The binder covers a mixed surface on a PemK/MazF family toxin from a type II toxin-antitoxin system of Pediococcus ethanolidurans. Strands offer backbone groups for hydrogen bonding, while helices and a loop present hydrophobic side chains. The binder is a 74-residue minibinder that lays two helices across this surface.

Target sequence: MFETYERGDIVWMNFNPSIGHEQPGKRPVLVWTNKESQMVSGFATVITITSHDKNYPLHVKLADLVPEVHGVIMTEQLISVDLQERKMKKITNCGPKILSKVDEIIADMIV

Starting binder: QSREITEEDFRELDRKSERFRRAAERLRAAGDSGDREAAGEEVGRTLEEFREALRSFFANLAEEVRRWRRRQAQ

Folding the sequences together gives this model.
Amino acid sequence: MFETYERGDIVWMNFNPSIGHEQPGKRPVLVWTNKESQMVSGFATVITITSHDKNYPLHVKLADLVPEVHGVIMTEQLISVDLQERKMKKITNCGPKILSKVDEIIADMIV
Amino acid sequence: QSREITEEDFRELDRKSERFRRAAERLRAAGDSGDREAAGEEVGRTLEEFREALRSFFANLAEEVRRWRRRQAQ
Repeated sequence: MFETYERGDIVWMNFNPSIGHEQPGKRPVLVWTNKESQMVSGFATVITITSHDKNYPLHVKLADLVPEVHGVIMTEQLISVDLQERKMKKITNCGPKILSKVDEIIADMIV
Repeated sequence: QSREITEEDFRELDRKSERFRRAAERLRAAGDSGDREAAGEEVGRTLEEFREALRSFFANLAEEVRRWRRRQAQ
């Protein structure tokens, strides 16, 4: 039906120019929700990555741990992706250190 | 009281995230100006809206996953 991704996968995603606030083009995003939630809902929650490090407390630096992708994860910027409608291509996985930090920030926002 | 997650629930969460992000940018742009306190209040309000939406959305999604698992066990 549609392809699913692992938590922590960093993927290329095409941003739709008709969504007003986004520049068109491929940008990296972090897959945050697990495969089961993706299978059930048909959506993944992803978090955007930017090369413009503004040193915000909610941003997680990729640094040398993810040499394939330069920048920071903007943990406050969640995007819902329709897995049937958007084509994504895996680049790498961010690893457990970075993923745990993202999880901690989101958990603090929820609890 | 959980309900099925809809596309509109995803869109609403996206809107709340965007409002918080924009408010945070406005606070950073205010610097030490006289508008910093008002910008900080907006960040607080949009953060609270985002937190509440996030909590509710993932509670409903988790329940939907649990219902799906129960159906697989039958």

Binder helix 1 runs from target F43, along target E76 to S80, to the loop carrying target Y56 and L58. Helix 2 covers target M109 and I110, then the patch from W32 to V40. All structures and outcomes here are computed from predictions of the interface, and none is measured. Mutations are always in the binder, and each design is built on and compared with the baseline, the best design so far.

## Design 1: R22->T

Binder R22, on helix 1, hydrogen bonds to target H21. What happens to predicted binding with R22->T is that it stays put. Threonine makes no steady contact, while binder L54 picks up target M109. The hydrogen bond appears dispensable, and the baseline is unchanged.

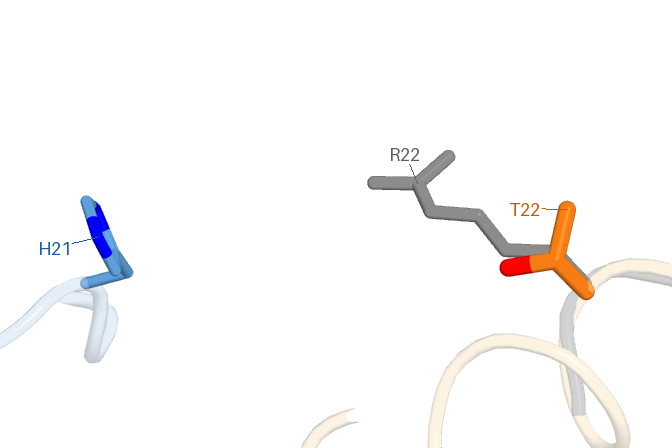
R22->T beside target H21, with the old side chain in gray, the new one in orange and the target in blue. Throughout, dashed lines are the polar contacts of just the one model drawn; the text goes by what most predictions agree on, which may be fewer bonds.

## Design 2: V65->N

Binder V65, on helix 2, rests against target E36, S37 and V40. The V65->N variant's predicted binding underperforms the baseline. The model cannot place it reliably, so its contacts are unknown. A polar amide may be a poor partner for target V40, and valine stays.

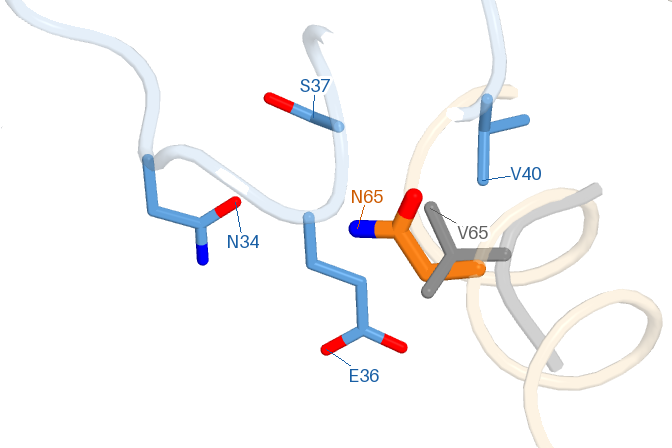
V65->N with target N34, E36, S37 and V40.

## Design 3: W68->R

Binder W68, a turn further along, lies against target V40. The thing to know about W68->R is that it weakens the predicted interaction. No dependable binding position emerges. A flexible, charged side chain probably covers the valine less well than the broad indole ring, which is retained.

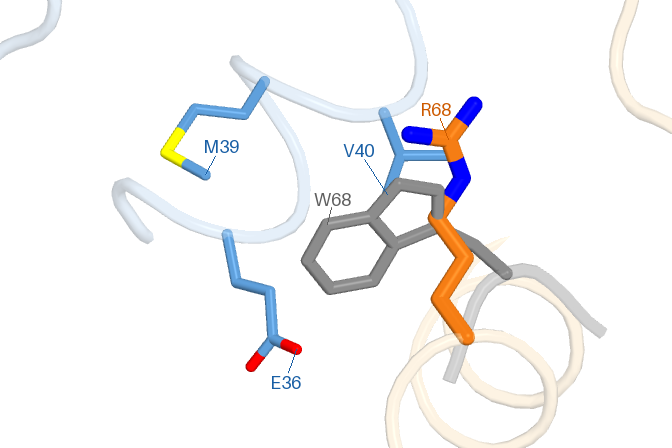
W68->R with target E36, M39 and V40.

## Design 4: F20->M

Binder F20, on helix 1, contacts target L58 and E76. With F20->M, predicted binding goes down, and the binder's placement becomes uncertain. Methionine is also hydrophobic, so the ring's shape and rigidity may be what matters. Phenylalanine stays.

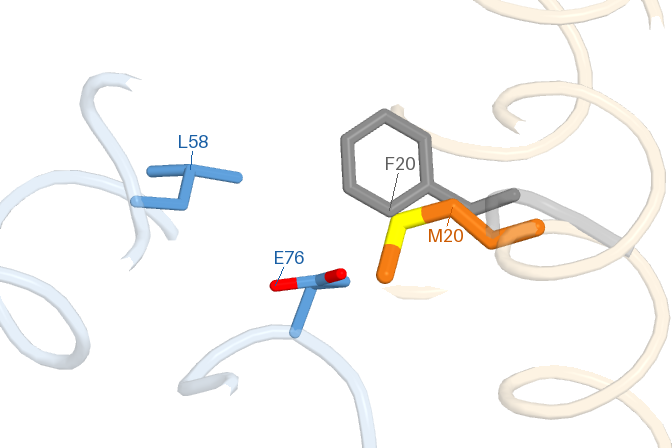
F20->M with target L58 and E76.

## Design 5: S17->K

Binder S17, on helix 1, hydrogen bonds to the backbone of target E76 and L78. The S17->K variant falls short of the baseline in computed binding and is set aside. Its geometry is unresolved, but lysine is plausibly too long for a position so close to the target backbone.

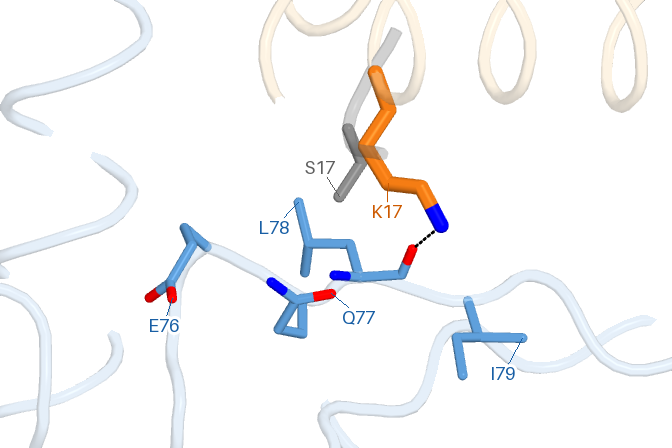
S17->K with target E76, Q77, L78 and I79.

## Design 6: F20->L, F50->K, R55->K, L61->F

Binder F20 touches target L58 and E76. On helix 2, F50 meets target L78 and M109, R55 lies against target I110 and bonds to its backbone, and L61 meets target S37. Together, these mutations weaken the modelled interaction and are dropped. The complex is too uncertain to read. Placing a charge among the hydrophobic neighbors of binder position 50 may be costly, though no mutation is isolated.

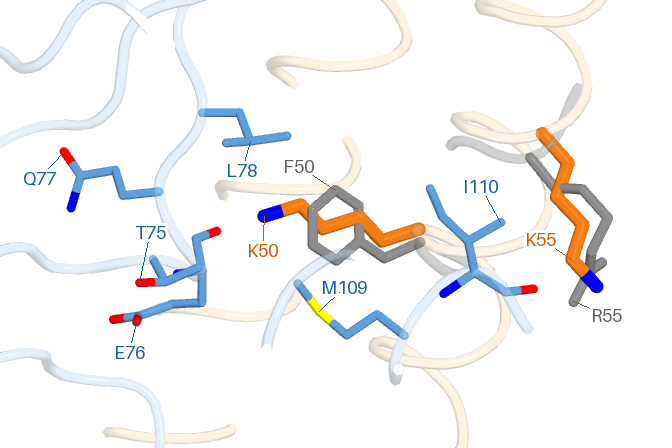
F50->K and R55->K, laid onto the earlier design's pose, with target residues including L78, M109 and I110.

## Design 7: R28->M

Binder R28, late in helix 1, leans on target Y56. What happens to predicted binding with R28->M is that it goes up. Methionine keeps the contact, probably giving the ring a nonpolar partner that is easier to shield from water. Elsewhere, binder R11 gains a hydrogen bond to the backbone of target S80, and binder E7 comes near the like-charged target D82. M28 joins the baseline.

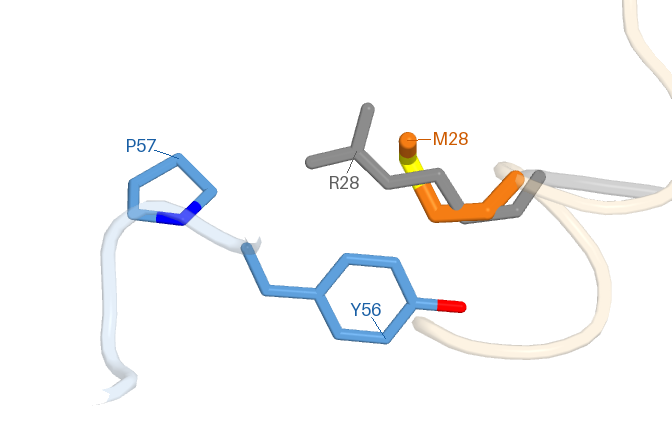
R28->M with target Y56 and P57.

## Design 8: R21->A

Binder R21, midway along helix 1, lies across target E76 and Q77. The R21->A variant's predicted binding outperforms the baseline. Alanine touches only target Q77, so added contacts do not explain the gain. A small, helix-favoring residue may simply sit more easily here. A21 is carried forward.

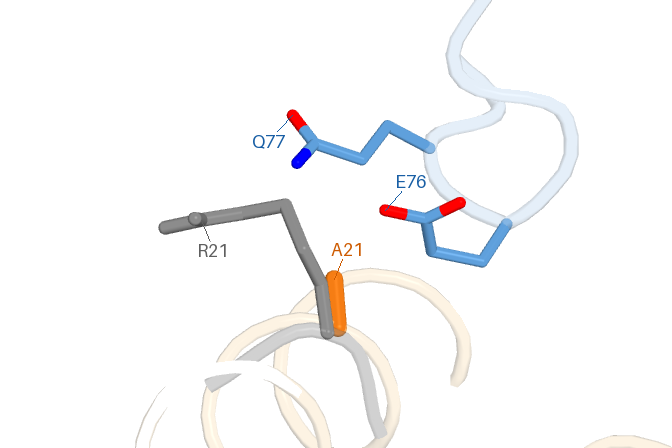
R21->A with target E76 and Q77.

## Design 9: F10->T, E18->D, E25->K, F58->Y

Binder F10 covers target S41, F43 and S80, and binder F58 covers target W32, T33 and T45. Binder E18 has no steady partner, and E25 only grazes target Q77. This combination greatly weakens the predicted interaction and is discarded. No trustworthy complex results. Losing the ring at binder position 10 or burying a hydroxyl at 58 could be responsible, but the effects cannot be separated.

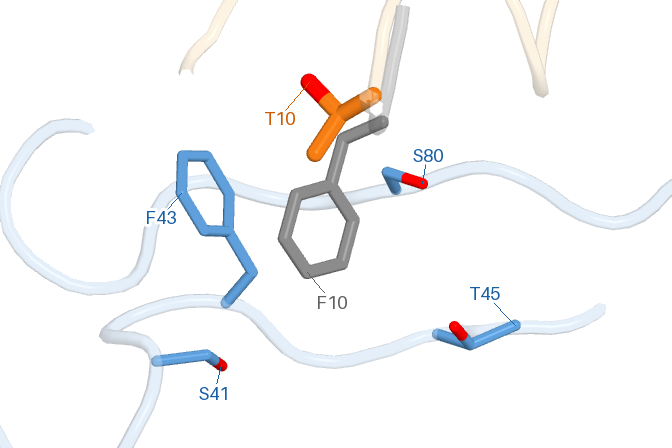
F10->T with target S41, F43, T45 and S80.

## Design 10: E18->D

Binder E18, which has no lasting target contact, is now shortened on its own. With E18->D, predicted binding holds level. Aspartate also finds no partner, suggesting that it does not drive the previous design's loss by itself. The baseline keeps E18.

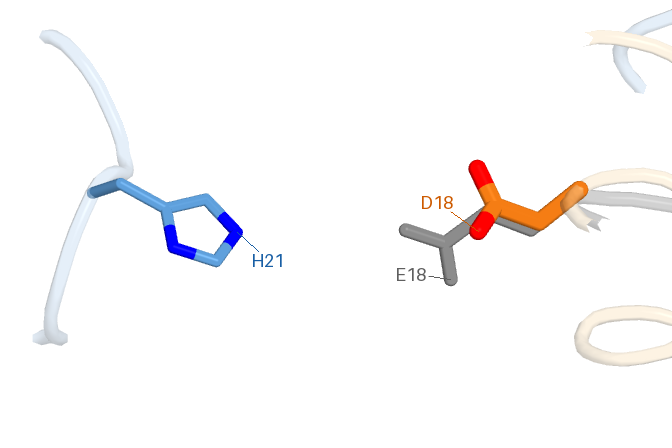
E18->D with target H21.

## Design 11: A24->Y

Binder A24, on helix 1, makes no consistent contact with the target. The A24->Y variant surpasses the baseline in modelled binding and replaces it. Tyrosine settles against target Y56, L58 and E76 and hydrogen bonds to the backbone of that leucine. Binder E25 gains a salt bridge to target K54 and a hydrogen bond to target Y56, while binder A21 reaches target E76. The ring likely fills space that alanine leaves empty, with its hydroxyl as an anchor.

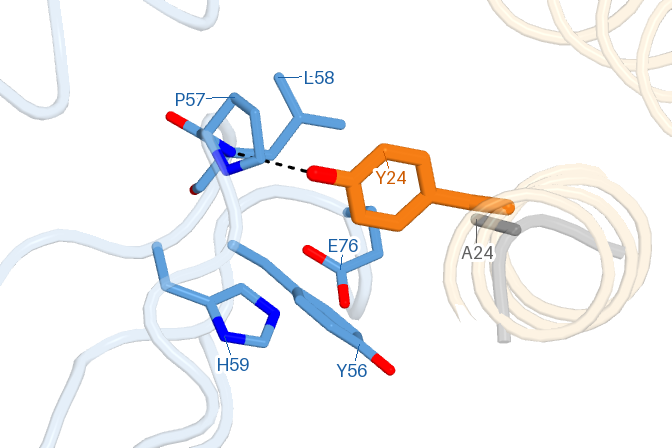
A24->Y with target Y56, P57, L58, H59 and E76.

## Design 12: R51->L

Binder R51, on helix 2, lies along target M109 and I110 and hydrogen bonds to the M109 backbone. The thing to know about R51->L is that it weakens the computed interaction. Leucine touches both residues without the hydrogen bond. Binder A21 also loses target Q77, and binder F50 loses target M109. A long, flexible side chain with a charged tip may fit here better than a branched hydrophobic one, and R51 stays.

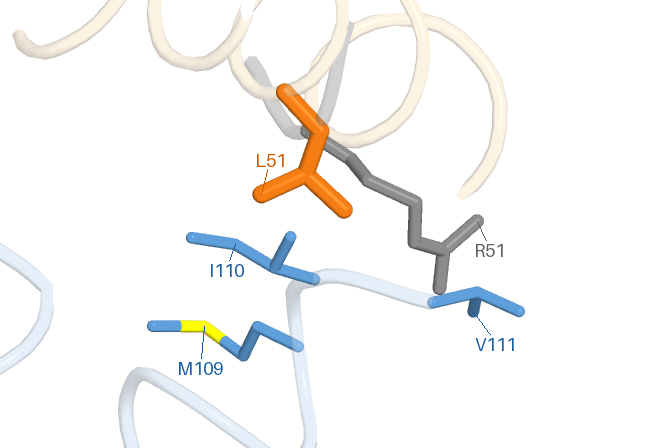
R51->L with target M109, I110 and V111.

## Design 13: R55->L

In this baseline, binder R55 simply rests on target I110. What happens to expected binding with R55->L is that it stays about the same. Leucine preserves that contact, suggesting that nonpolar carbons suffice here. Binder R51 loses its hydrogen bond to target M109 at no evident cost. The baseline keeps R55.

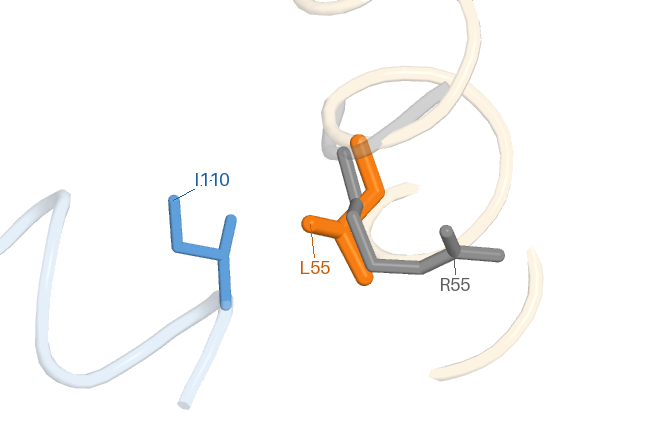
R55->L with target I110.

## Design 14: S17->N, F58->L, L61->M, E64->T

Binder S17 bonds to the backbone of target E76 and L78. On helix 2, F58 meets target W32, T33 and T45, L61 meets target S37, and E64 meets target V40. This variant's predicted binding outperforms the baseline, and all four mutations are carried forward.

Binder N17 keeps the backbone bonds and adds packing against target L78. The binder's new L58 touches only target W32, while M61 and T64 keep their predecessors' partners. Binder D14, A21 and V65 lose contact with target I79, Q77 and S37, respectively. Asparagine may fit the strand more snugly, but the contacts do not clearly explain the gain, and no single mutation can take credit.

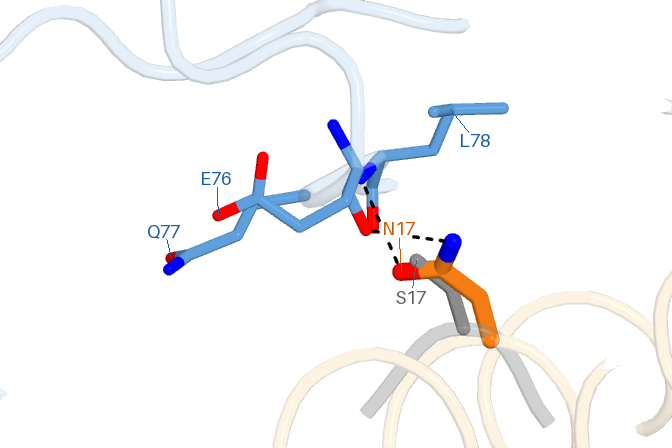
S17->N with target E76, Q77 and L78.

## Design 15: F10->H

Binder F10, early in helix 1, sits against target S41, F43 and S80. F10->H leaves the predicted interaction essentially alone. Histidine keeps target F43 and S80 but not S41. Binder E18 gains a hydrogen bond to target H21, and binder R51 loses its packing against target M109. Another flat ring appears adequate here, though F10 remains in the baseline.

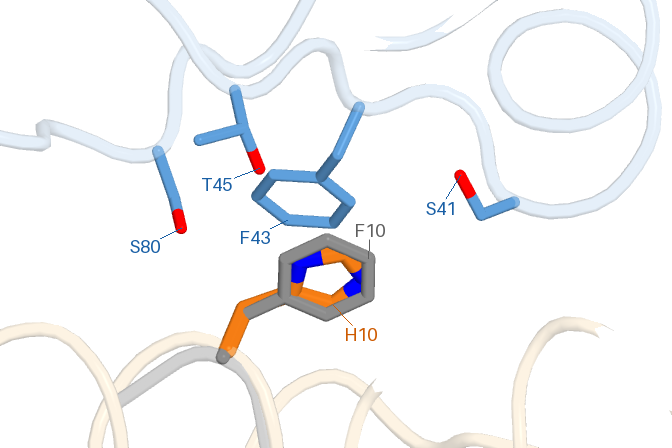
F10->H with target S41, F43, T45 and S80.

## Design 16: F10->R, Y24->F, M28->Y, R69->L

Binder F10 covers target S41, F43 and S80, and Y24 contacts target Y56, L58 and E76, bonding to the leucine's backbone. Binder M28 touches target Y56 and P57, and R69 forms a salt bridge with target E36. With these mutations, predicted binding drops sharply, so none is kept. The model finds no reliable arrangement. Removing the tyrosine hydroxyl and the salt bridge could both hurt, as could the new charge or bulk, but their shares are unknown.

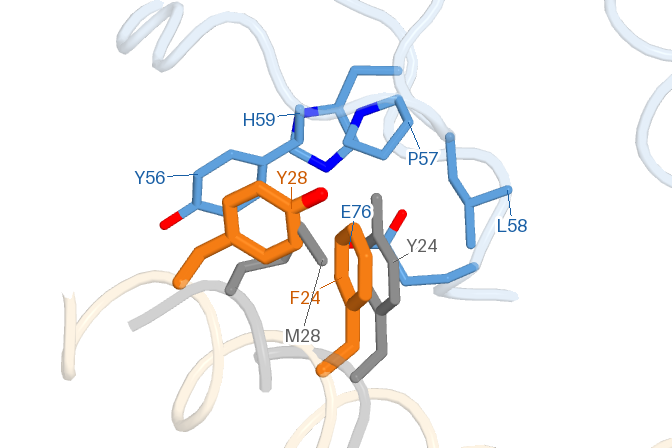
Y24->F and M28->Y with target Y56, P57, L58, H59 and E76.

## Design 17: R51->K

Binder R51 still contacts target M109 and I110 and bonds to the M109 backbone. The R51->K variant's predicted binding parallels the baseline, which keeps arginine. Lysine retains the packing but, like leucine, loses the hydrogen bond. Length or positive charge therefore seems more important here than that bond.

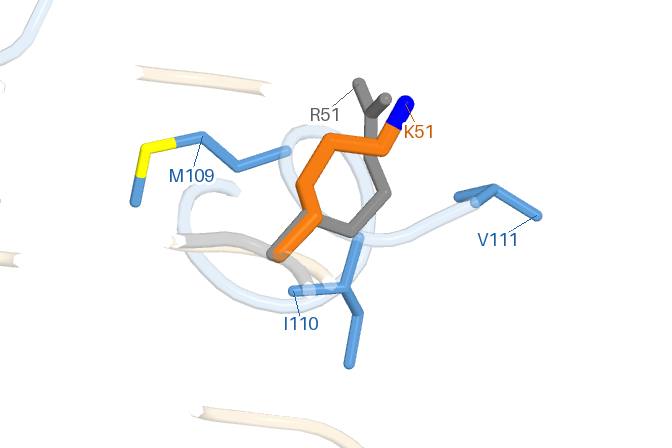
R51->K with target M109, I110 and V111.

## Design 18: A21->K, L47->F, R51->L, M61->N

Binder A21 touches target E76, L47 touches target M109, and M61 touches target S37. Binder R51 holds target M109 and I110 as before. Together, these mutations greatly weaken the predicted interaction and are not adopted. The binder's position is too doubtful to assign contacts. R51->L is unfavorable alone, and lysine restores a long side chain where alanine does better than arginine, so both may contribute.

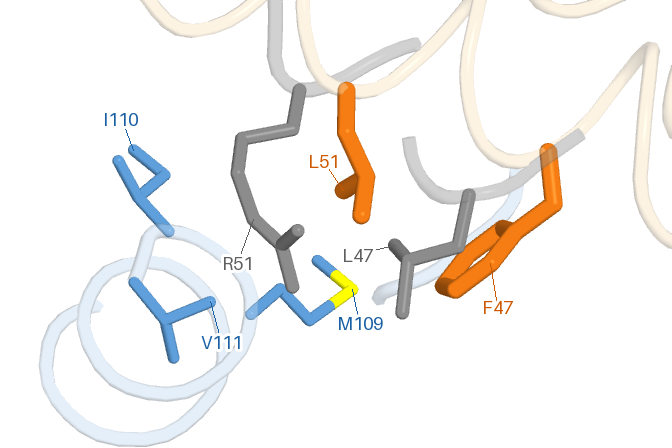
R51->L and L47->F with target M109, I110 and V111.

## The resulting binder and its interface

Design 14 is the best overall, with predicted binding far better than the start. It carries S17->N, R21->A, A24->Y, R28->M, F58->L, L61->M and E64->T, and its interface is modelled with confidence.

Final binder: QSREITEEDFRELDRKNERFARAYERLMAAGDSGDREAAGEEVGRTLEEFREALRSFLANMAETVRRWRRRQAQ

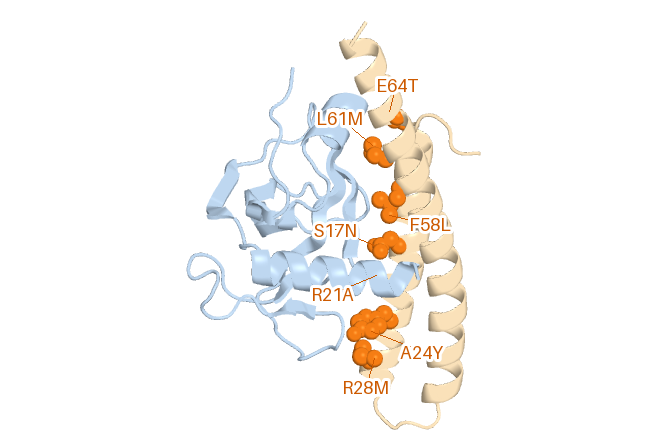
The whole final complex, with the target in pale blue, the binder in pale orange and side chains that differ from the start as orange spheres.

On helix 1, the predictions favor covering the target's Y56 to L58 loop with phenylalanine at binder position 20, tyrosine at 24 and methionine at 28, with a small residue at 21. Single mutations support each choice. Along the target strand, short polar residues, binder D14 and N17, supply backbone hydrogen bonds. Binder position 10 accepts either phenylalanine or histidine against target F43.

On helix 2, the favored design sets hydrophobic L47, F50 and L54 against target M109 and I110, with a long, positively charged residue at 51. Binder V65 and W68 are preferred beside the target's E36 to V40 helix, where binder R69 adds a salt bridge. Binder L58, M61 and T64 are supported only as a group with N17, while positions 18, 22 and 55 tolerate the single mutations tried.

The predictions argue against lysine at binder position 17, methionine at 20, arginine at 21 or 68, leucine at 51 and asparagine at 65. Overall, they favor rings and nonpolar side chains over the target's hydrophobic patches, and compact residues where helix 1 runs close to its strand.